The surface covered by this nanobody belonged to a DUF3794 domain-containing protein from a Clostridia bacterium. It combined strands bearing charged and hydrophobic side chains with neighbouring loops and a little helix.

Target sequence: MTEVMHHPKKPVKIVSPIEVGIGESQVLVVTEIPLRPSAQRIVDIIREVEVTSCKAISNKVIINGELRKIILYLPDCGAVGGAGNNNNNHRRPNHNKDGCDANLGCRVRSSDVKAACVNAPFAMFIEVDGAREGDICIIEEAKVEGAKEEERDIQNDGSFGALLEKTVVQVVAKVARQAQTPVRPEWP

Starting nanobody: EVQLVESGGGLVQAGGSLRLSCAASGSTFKDSAHRWYRQAPGKQRELVASIQDGSSNHYVDSVKGRFTISRDNAENTLYLQMNSLKPEDTAVYYCWDRPNFSSGLPYWGQGTQVTVSS

In silico complex, binder last:
Amino acid sequence: MTEVMHHPKKPVKIVSPIEVGIGESQVLVVTEIPLRPSAQRIVDIIREVEVTSCKAISNKVIINGELRKIILYLPDCGAVGGAGNNNNNHRRPNHNKDGCDANLGCRVRSSDVKAACVNAPFAMFIEVDGAREGDICIIEEAKVEGAKEEERDIQNDGSFGALLEKTVVQVVAKVARQAQTPVRPEWP
Amino acid sequence: EVQLVESGGGLVQAGGSLRLSCAASGSTFKDSAHRWYRQAPGKQRELVASIQDGSSNHYVDSVKGRFTISRDNAENTLYLQMNSLKPEDTAVYYCWDRPNFSSGLPYWGQGTQVTVSS
Repeated sequence: MTEVMHHPKKPVKIVSPIEVGIGESQVLVVTEIPLRPSAQRIVDIIREVEVTSCKAISNKVIINGELRKIILYLPDCGAVGGAGNNNNNHRRPNHNKDGCDANLGCRVRSSDVKAACVNAPFAMFIEVDGAREGDICIIEEAKVEGAKEEERDIQNDGSFGALLEKTVVQVVAKVARQAQTPVRPEWP
Repeated sequence: EVQLVESGGGLVQAGGSLRLSCAASGSTFKDSAHRWYRQAPGKQRELVASIQDGSSNHYVDSVKGRFTISRDNAENTLYLQMNSLKPEDTAVYYCWDRPNFSSGLPYWGQGTQVTVSS
């Protein structure tokens, strides 16, 4: 069996991204959200993070984003499904508490769920050593890490007319750079 | 599950004072919102006061300057100091605890009677 000798081929350059670095940081986004009508109970808060721009500068990336919130709430507590909740022989006078009393074990059956929608813009930076202007910024992760709510504008009936929400947003960003990389083709 | 037990109610003459206590169990008490409500005979239950970390305490107008809500996070106990009591303050007083604000349902105590005589 005869082996074949080949002359080395000239290198060919390809353009490919190389990783410069990766960084992560957090920002606290504080929003006061009016609730009209006033809320008796929060049903759920749905939060989504979107990064709208990422720009590399010297040793950093600058990030702009939006924190979108949908607050589902009840202005009235409403009636809830379940045995025994509407027994007038045993009930104290109240503010229709069935949908606002965990002791009664309940489902929300009200068609009066309201939504408050908020877009909260935010900006932050992340340190990425070696980053330069013109480098490619890639968002690896953008998420809500946690939140805390405070009732504001509390009314005499116990409803609240505003919600102060503090949300921690975490962003992970990678910086890459286009570089020419020599490679040698292989002969068959 | 949260359980709430009120105490400290009773009969008092007008102008007197009472302190209500509410012992909570099964709650991350510090992270909850807390309130006192009251219900007079033949009337709807009404808010009296509220307390939550990071916010100023809230009082309804009829009790401002006379009642003070406070809590002891180490003892998981909510308080209502009631001074300068009036016959109109006669009611059953209820403790209220809402764990995890965003989607939690509130819990109610069984109530303690406060009666203010003329």

All structures and binding outcomes here were computed, not measured. Residues are numbered sequentially along each chain, without an antibody numbering scheme. Edits always refer to the binder, and each candidate was made from and compared with the working design, the best up to that point.

## Candidate 1: Y107N

When Y107N was applied, predicted binding stayed about flat. The CDR3 tyrosine had rested against target A102, whereas asparagine found no lasting partner. The binder shifted: its S55 traded a hydrogen bond with target E150 for one with R152, its W108 gained one with target D101, and its L105 left target R41 and C106. These changes may have cancelled out, and the edit was not kept.

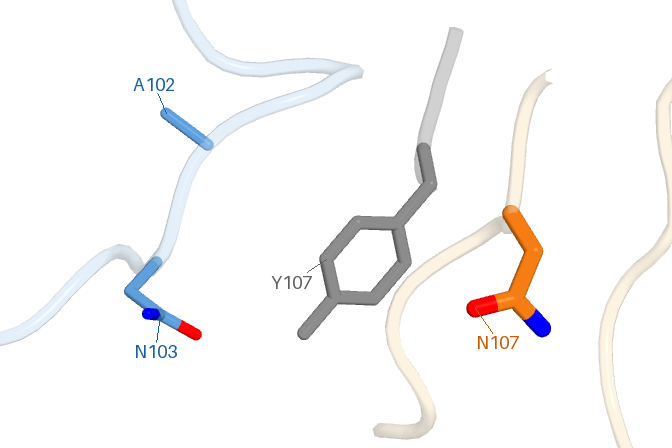
Y107N near target A102 and N103, with the old side chain in gray, the new one in orange and target residues in blue. Dashes in these pictures mark polar contacts in a single prediction; only those that persist from model to model count as bonds in the text.

## Candidate 2: S50M and R98T

On this prediction, S50M with R98T made binding weaker. In CDR2, S50 had only grazed target I154, while R98 in CDR3 had formed a salt bridge with target E151. The candidate could not be placed reliably. Threonine cannot supply that charge pairing, a plausible cost, although the bulkier methionine may also have contributed.

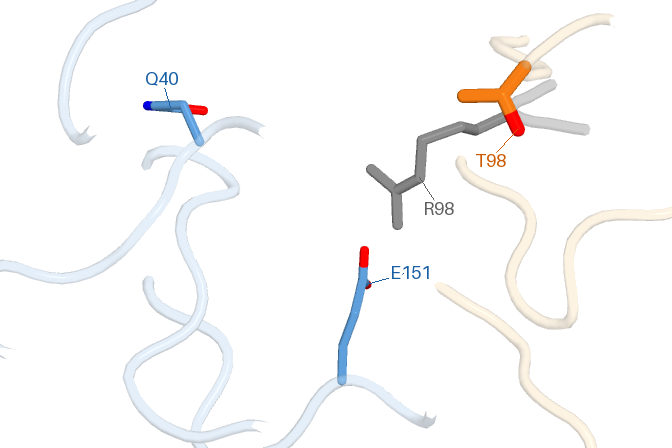
R98T laid onto the earlier pose, beside target Q40 and E151.

## Candidate 3: R35E

With R35E on the binder, computed affinity fell far below the working design's. This CDR1 arginine had made a salt bridge with target E151 and a hydrogen bond to the backbone of target G158. No dependable pose emerged, but glutamate would be expected to repel E151 and could not replace arginine as a hydrogen-bond donor.

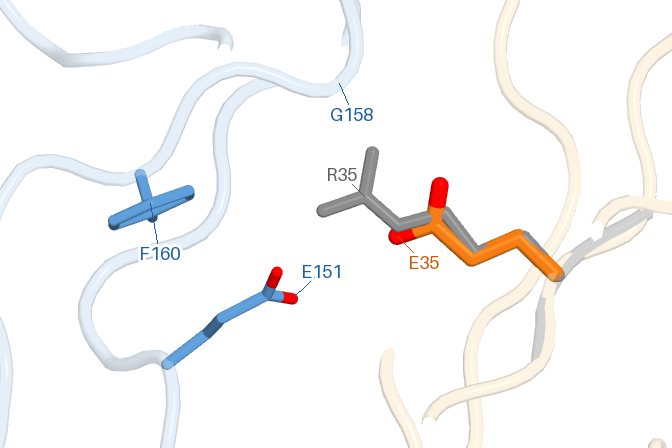
R35E laid onto the earlier pose, with target E151, G158 and F160.

## Candidate 4: G54V

Applying G54V left modelled binding essentially level. The CDR2 glycine had scarcely reached target E150, while valine lay against it and hydrogen-bonded to it through the binder's backbone. Meanwhile, binder Q52 lost its hydrogen bond to the backbone of target E149. The position apparently had room for a side chain but gained nothing overall, so glycine stayed.

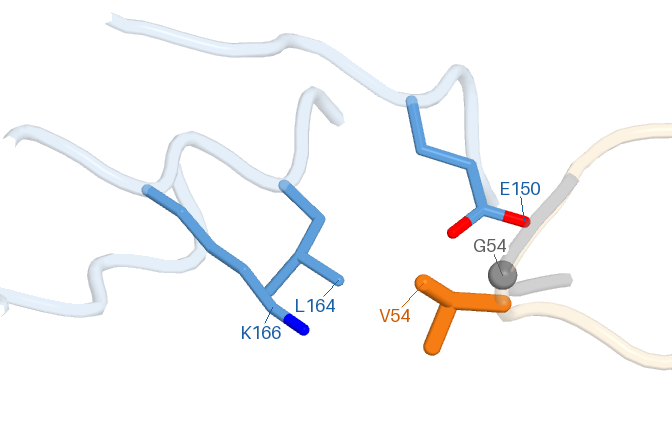
G54V with target E150, L164 and K166.

## Candidate 5: G54A and R98D

Together, G54A and R98D were predicted to make binding much weaker. The glycine's contact with target E150 had been marginal, whereas R98 had paired with target E151. The new contacts were too uncertain to read. Since position 54 had accepted valine, the likelier cause was aspartate facing E151 with a like charge, though this pair did not isolate it.

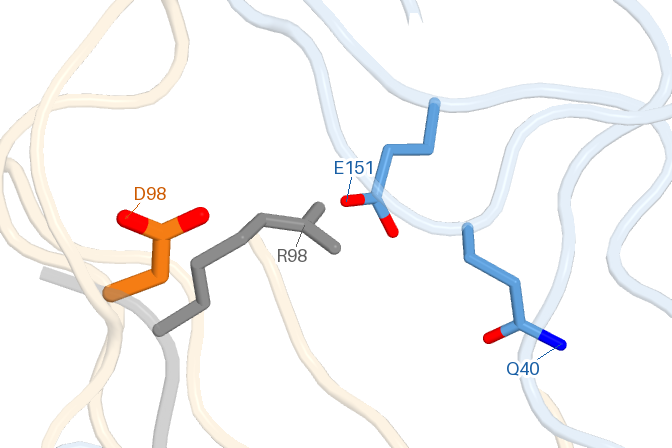
R98D beside target Q40 and E151.

## Candidate 6: R35H and Q52L

The candidate carrying R35H and Q52L had a far lower predicted affinity than the working design. R35 had engaged target E151 and G158, and Q52 in CDR2 had hydrogen-bonded to the backbone of target E149 and E151. No clear binding geometry remained. Histidine is shorter than arginine and mostly neutral, and leucine's side chain cannot hydrogen-bond, so either edit could have undone this polar cluster.

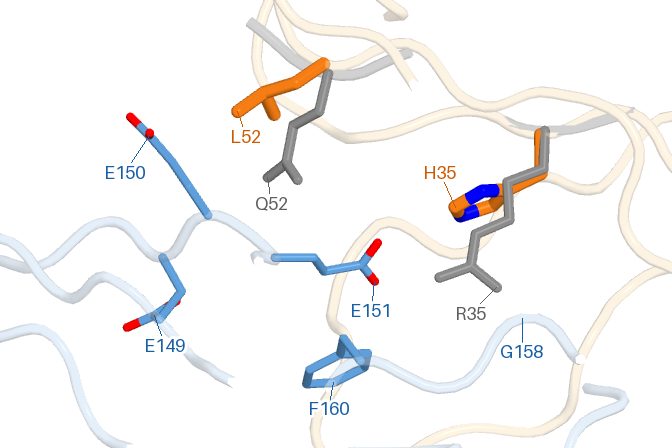
R35H and Q52L laid onto the earlier pose, with target E149, E150, E151, G158 and F160.

## Candidate 7: F101L and P106V

When F101L and P106V were applied, computed binding hardly moved. Both lay in CDR3. F101 had only brushed target E149 and E151, while leucine settled against both and against I42. P106 had contacted target C100 and shared a backbone hydrogen bond with A102, but valine merely skimmed target N103.

As the binder moved, its L105 lost target R41 and C106, and its Y107 lost A102. Closer contact in one part of the loop seemed to be offset in another, and the pair was not kept.

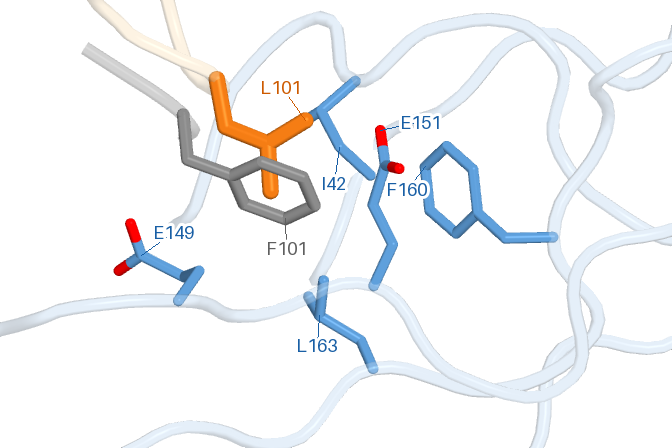
F101L among target I42, E149, E151, F160 and L163.

## Candidate 8: R35P

By this prediction, R35P made binding far weaker. Proline could provide neither the salt bridge to target E151 nor the hydrogen bond to G158, and the candidate had no trustworthy pose. Proline might also have distorted the binder's backbone, but the loss of arginine's long, positive side chain was common to every substitution here.

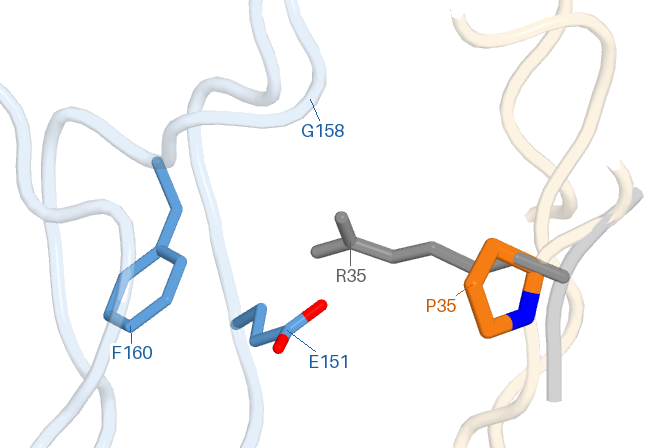
R35P laid onto the earlier pose, near target E151, G158 and F160.

## Candidate 9: H58V and P106R

With H58V and P106R on the binder, modelled affinity decreased. H58 in CDR2 had lain against target I154, and P106 had engaged target C100 and A102. The candidate's placement was unresolved. Valine may have been too short to reach I154, or arginine unwelcome near target R41, and the two effects could not be separated.

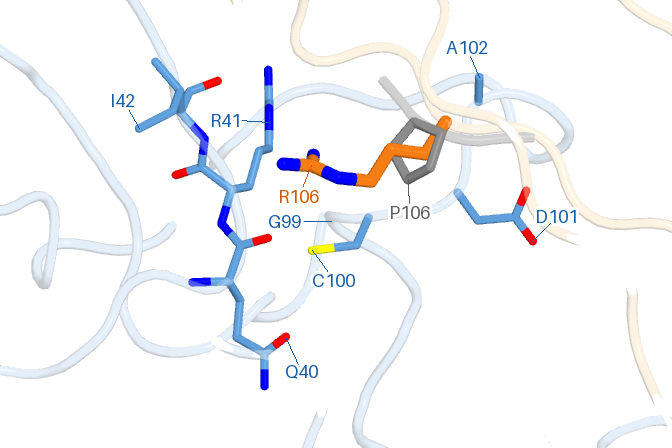
P106R laid onto the earlier pose, with target Q40 to I42 and G99 to A102.

## Candidate 10: F101S

Applying F101S kept predicted binding about where it was. The phenylalanine had made only glancing contact with target E149 and E151, and serine made no persistent contact at all. In this pose, the ring apparently contributed little. The working design retained F101.

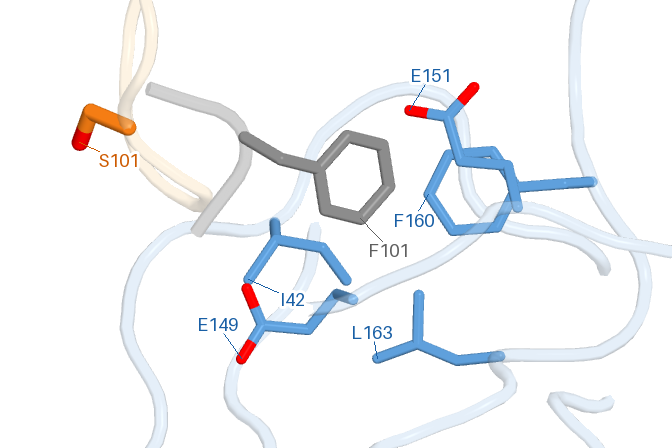
F101S with target I42, E149, E151, F160 and L163.

## Candidate 11: L105F

L105F was predicted to make binding weaker. The CDR3 leucine had nestled against target R41, A102 and C106, whereas the phenylalanine candidate could not be positioned with confidence. Both side chains are hydrophobic, so the site may have depended on leucine's particular size and shape.

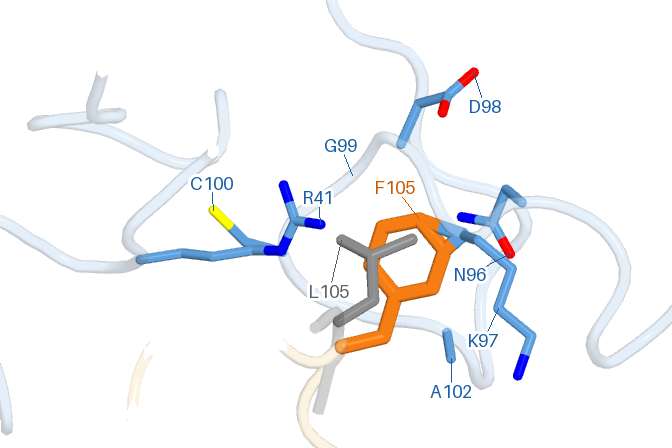
L105F near target R41, N96 to C100 and A102.

## Candidate 12: Y107L

The Y107L candidate fell below the working design in computed affinity. Tyrosine had leaned on target A102, and no reliable geometry was found with leucine. Asparagine had given up that contact at no net cost, so its loss alone did not explain the result. Perhaps this position preferred a side chain with a polar group.

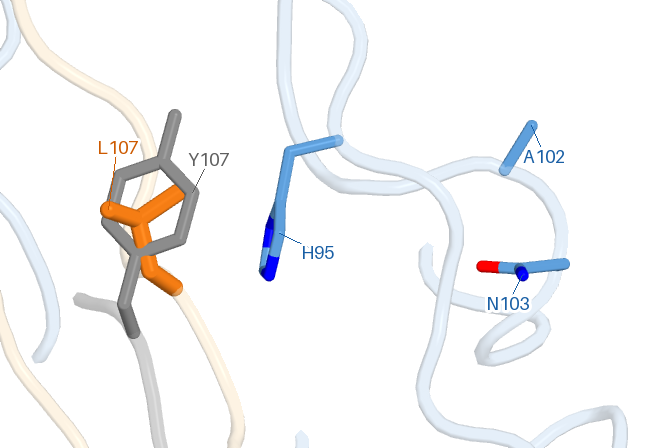
Y107L beside target H95, A102 and N103.

## Candidate 13: S55L

When S55L was applied, predicted binding went down. The CDR2 serine had hydrogen-bonded to target E150, and the leucine candidate's arrangement was uncertain. Replacing a small hydroxyl-bearing side chain with a larger hydrocarbon probably suited this charged stretch of the target poorly.

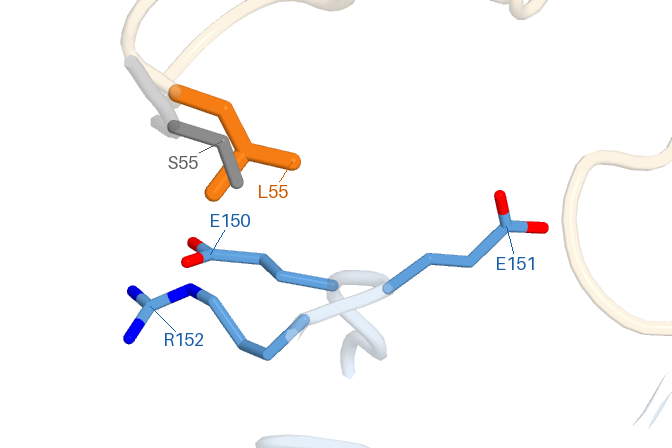
S55L next to target E150, E151 and R152.

## Candidate 14: L105N and P106K

On this prediction, L105N with P106K weakened binding. These neighbours had held CDR3 against target R41, C100, A102 and C106, and no credible pose replaced those contacts. Asparagine removed hydrophobic surface, while lysine, like the earlier arginine, would bring positive charge near target R41. Either could have been responsible.

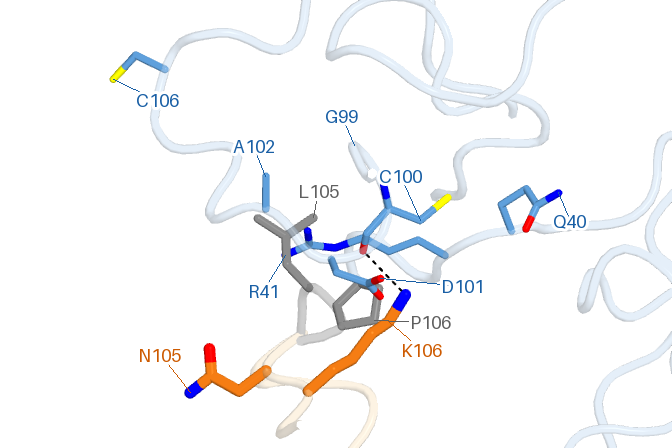
L105N and P106K with target Q40, R41, G99 to A102 and C106.

## Candidate 15: P106V

With P106V alone, modelled affinity increased, and this candidate became the working design. Proline had rested on target C100 and made a backbone hydrogen bond with A102, while valine bonded backbone to backbone with both. The binder repositioned, and its W108 gave up a hydrogen bond to the C100 backbone.

Valine has the backbone NH that proline lacks, which may have helped. Arginine and lysine have it too, however, so a compact, uncharged side chain may also have mattered. The same edit had brought no gain alongside F101L, suggesting that its benefit depended on the rest of the loop.

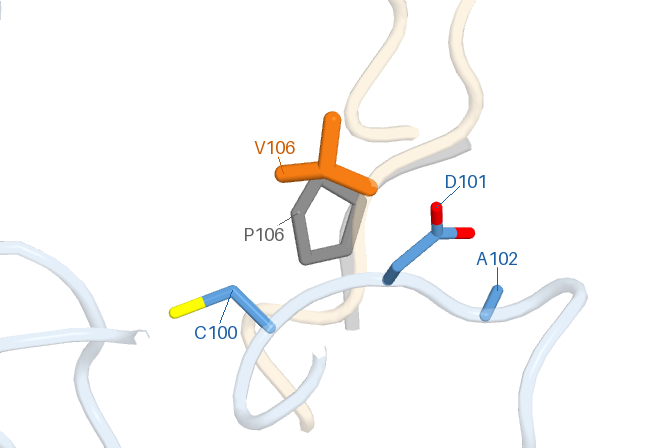
P106V against target C100, D101 and A102.

## Candidate 16: F101D

Applying F101D sent predicted binding sharply down. In the new working design, F101 sat against target I42, E149 and L163, and the aspartate candidate had no convincing pose. A carboxylate among hydrophobic and acidic neighbours would probably be costly. Serine had been tolerated, but before P106V, so both the new charge and the loss of a better-seated ring could have counted.

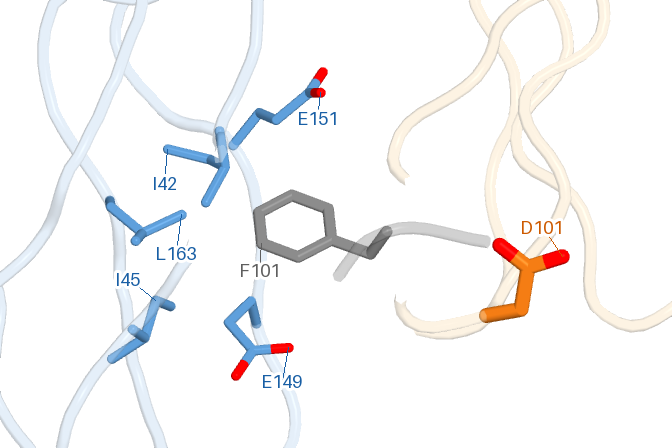
F101D laid onto the earlier pose, among target I42, I45, E149, E151 and L163.

## Candidate 17: S102I

S102I was predicted to make binding stronger and was carried forward. In the working design, this CDR3 serine had only skirted target I42, V43 and D44, whereas isoleucine fitted against D44 and I45. Binder S103 gained backbone hydrogen bonds with target I42 and V43, and F101 added contact with target E151, although S55 lost touch with E150. The branched hydrophobic side chain probably helped seat the loop along the target strand.

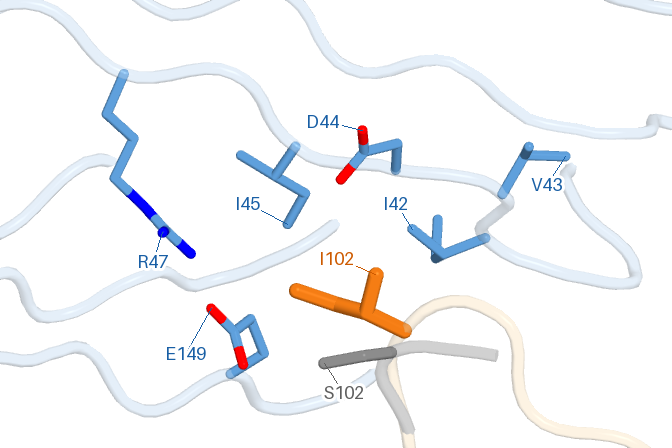
S102I with target I42 to I45, R47 and E149.

## Candidate 18: N57K and S103A

With N57K and S103A on the binder, computed affinity rose, and both edits were kept. Position 57 in CDR2 had no stable target partner before or after. In CDR3, alanine retained the backbone hydrogen bond with target I42 but lost serine's bonds to V43.

The binder shifted, bringing its Q52 against target E151, its S56 into a hydrogen bond with E150 and its V106 against R41. Its L105 left target C100 and A102, and V106 lost its backbone bond to C100. Lysine might have complemented the acidic surface from a distance, but the contacts did not clearly explain the gain, and neither edit was tested alone.

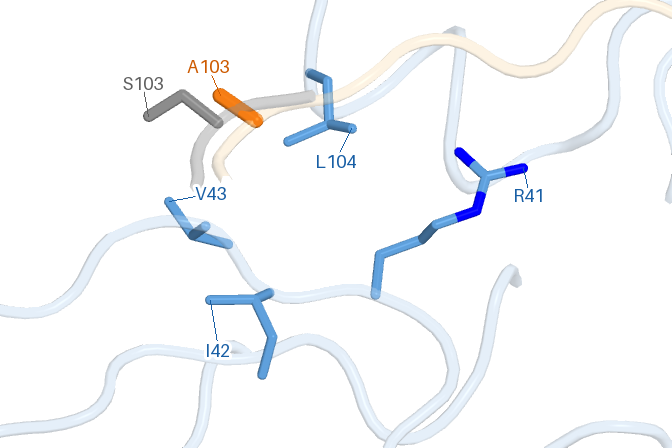
S103A near target R41, I42, V43 and L104.

## The resulting design

The best design carried N57K, S102I, S103A and P106V. Its predicted binding was far better than the starting nanobody's, although confidence in the modelled interface was only moderate.

Final sequence: EVQLVESGGGLVQAGGSLRLSCAASGSTFKDSAHRWYRQAPGKQRELVASIQDGSSKHYVDSVKGRFTISRDNAENTLYLQMNSLKPEDTAVYYCWDRPNFIAGLVYWGQGTQVTVSS

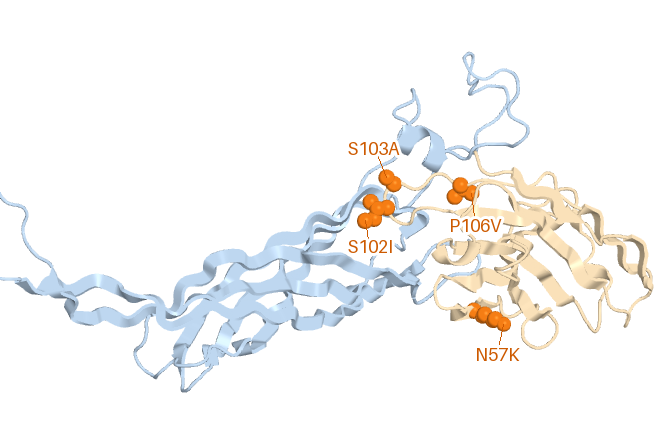
The whole final complex, with the target in pale blue, the binder in pale orange and side chains that differ from the start as orange spheres.

## What this target wants

The predictions favored positive charge facing target E151. Binder R35 had the firmest support, since single substitutions there were very costly. R98 shared the same partner but was only changed in paired edits. Around them, the final model used polar CDR2 side chains: Q52 bonded to the E151 backbone, S56 to target E150, and D53 formed a salt bridge with target K148. Binder L47, H58 and V60 covered the target loop from I154 to G158.

In CDR3, the predictions favored hydrophobic side chains of suitable shape, with backbone groups free to bond to the target. F101 lay among target I42, F160, L163 and the nearby glutamates, I102 against D44 and I45, L105 against D101, and V106 against R41. A103 bonded to the I42 backbone.

They argued against replacing R35 and against aspartate at binder position 101, phenylalanine at 105, and leucine at 55 or 107. On weaker evidence from paired edits, they also disfavored removing the positive charge at 98 or adding one at 106.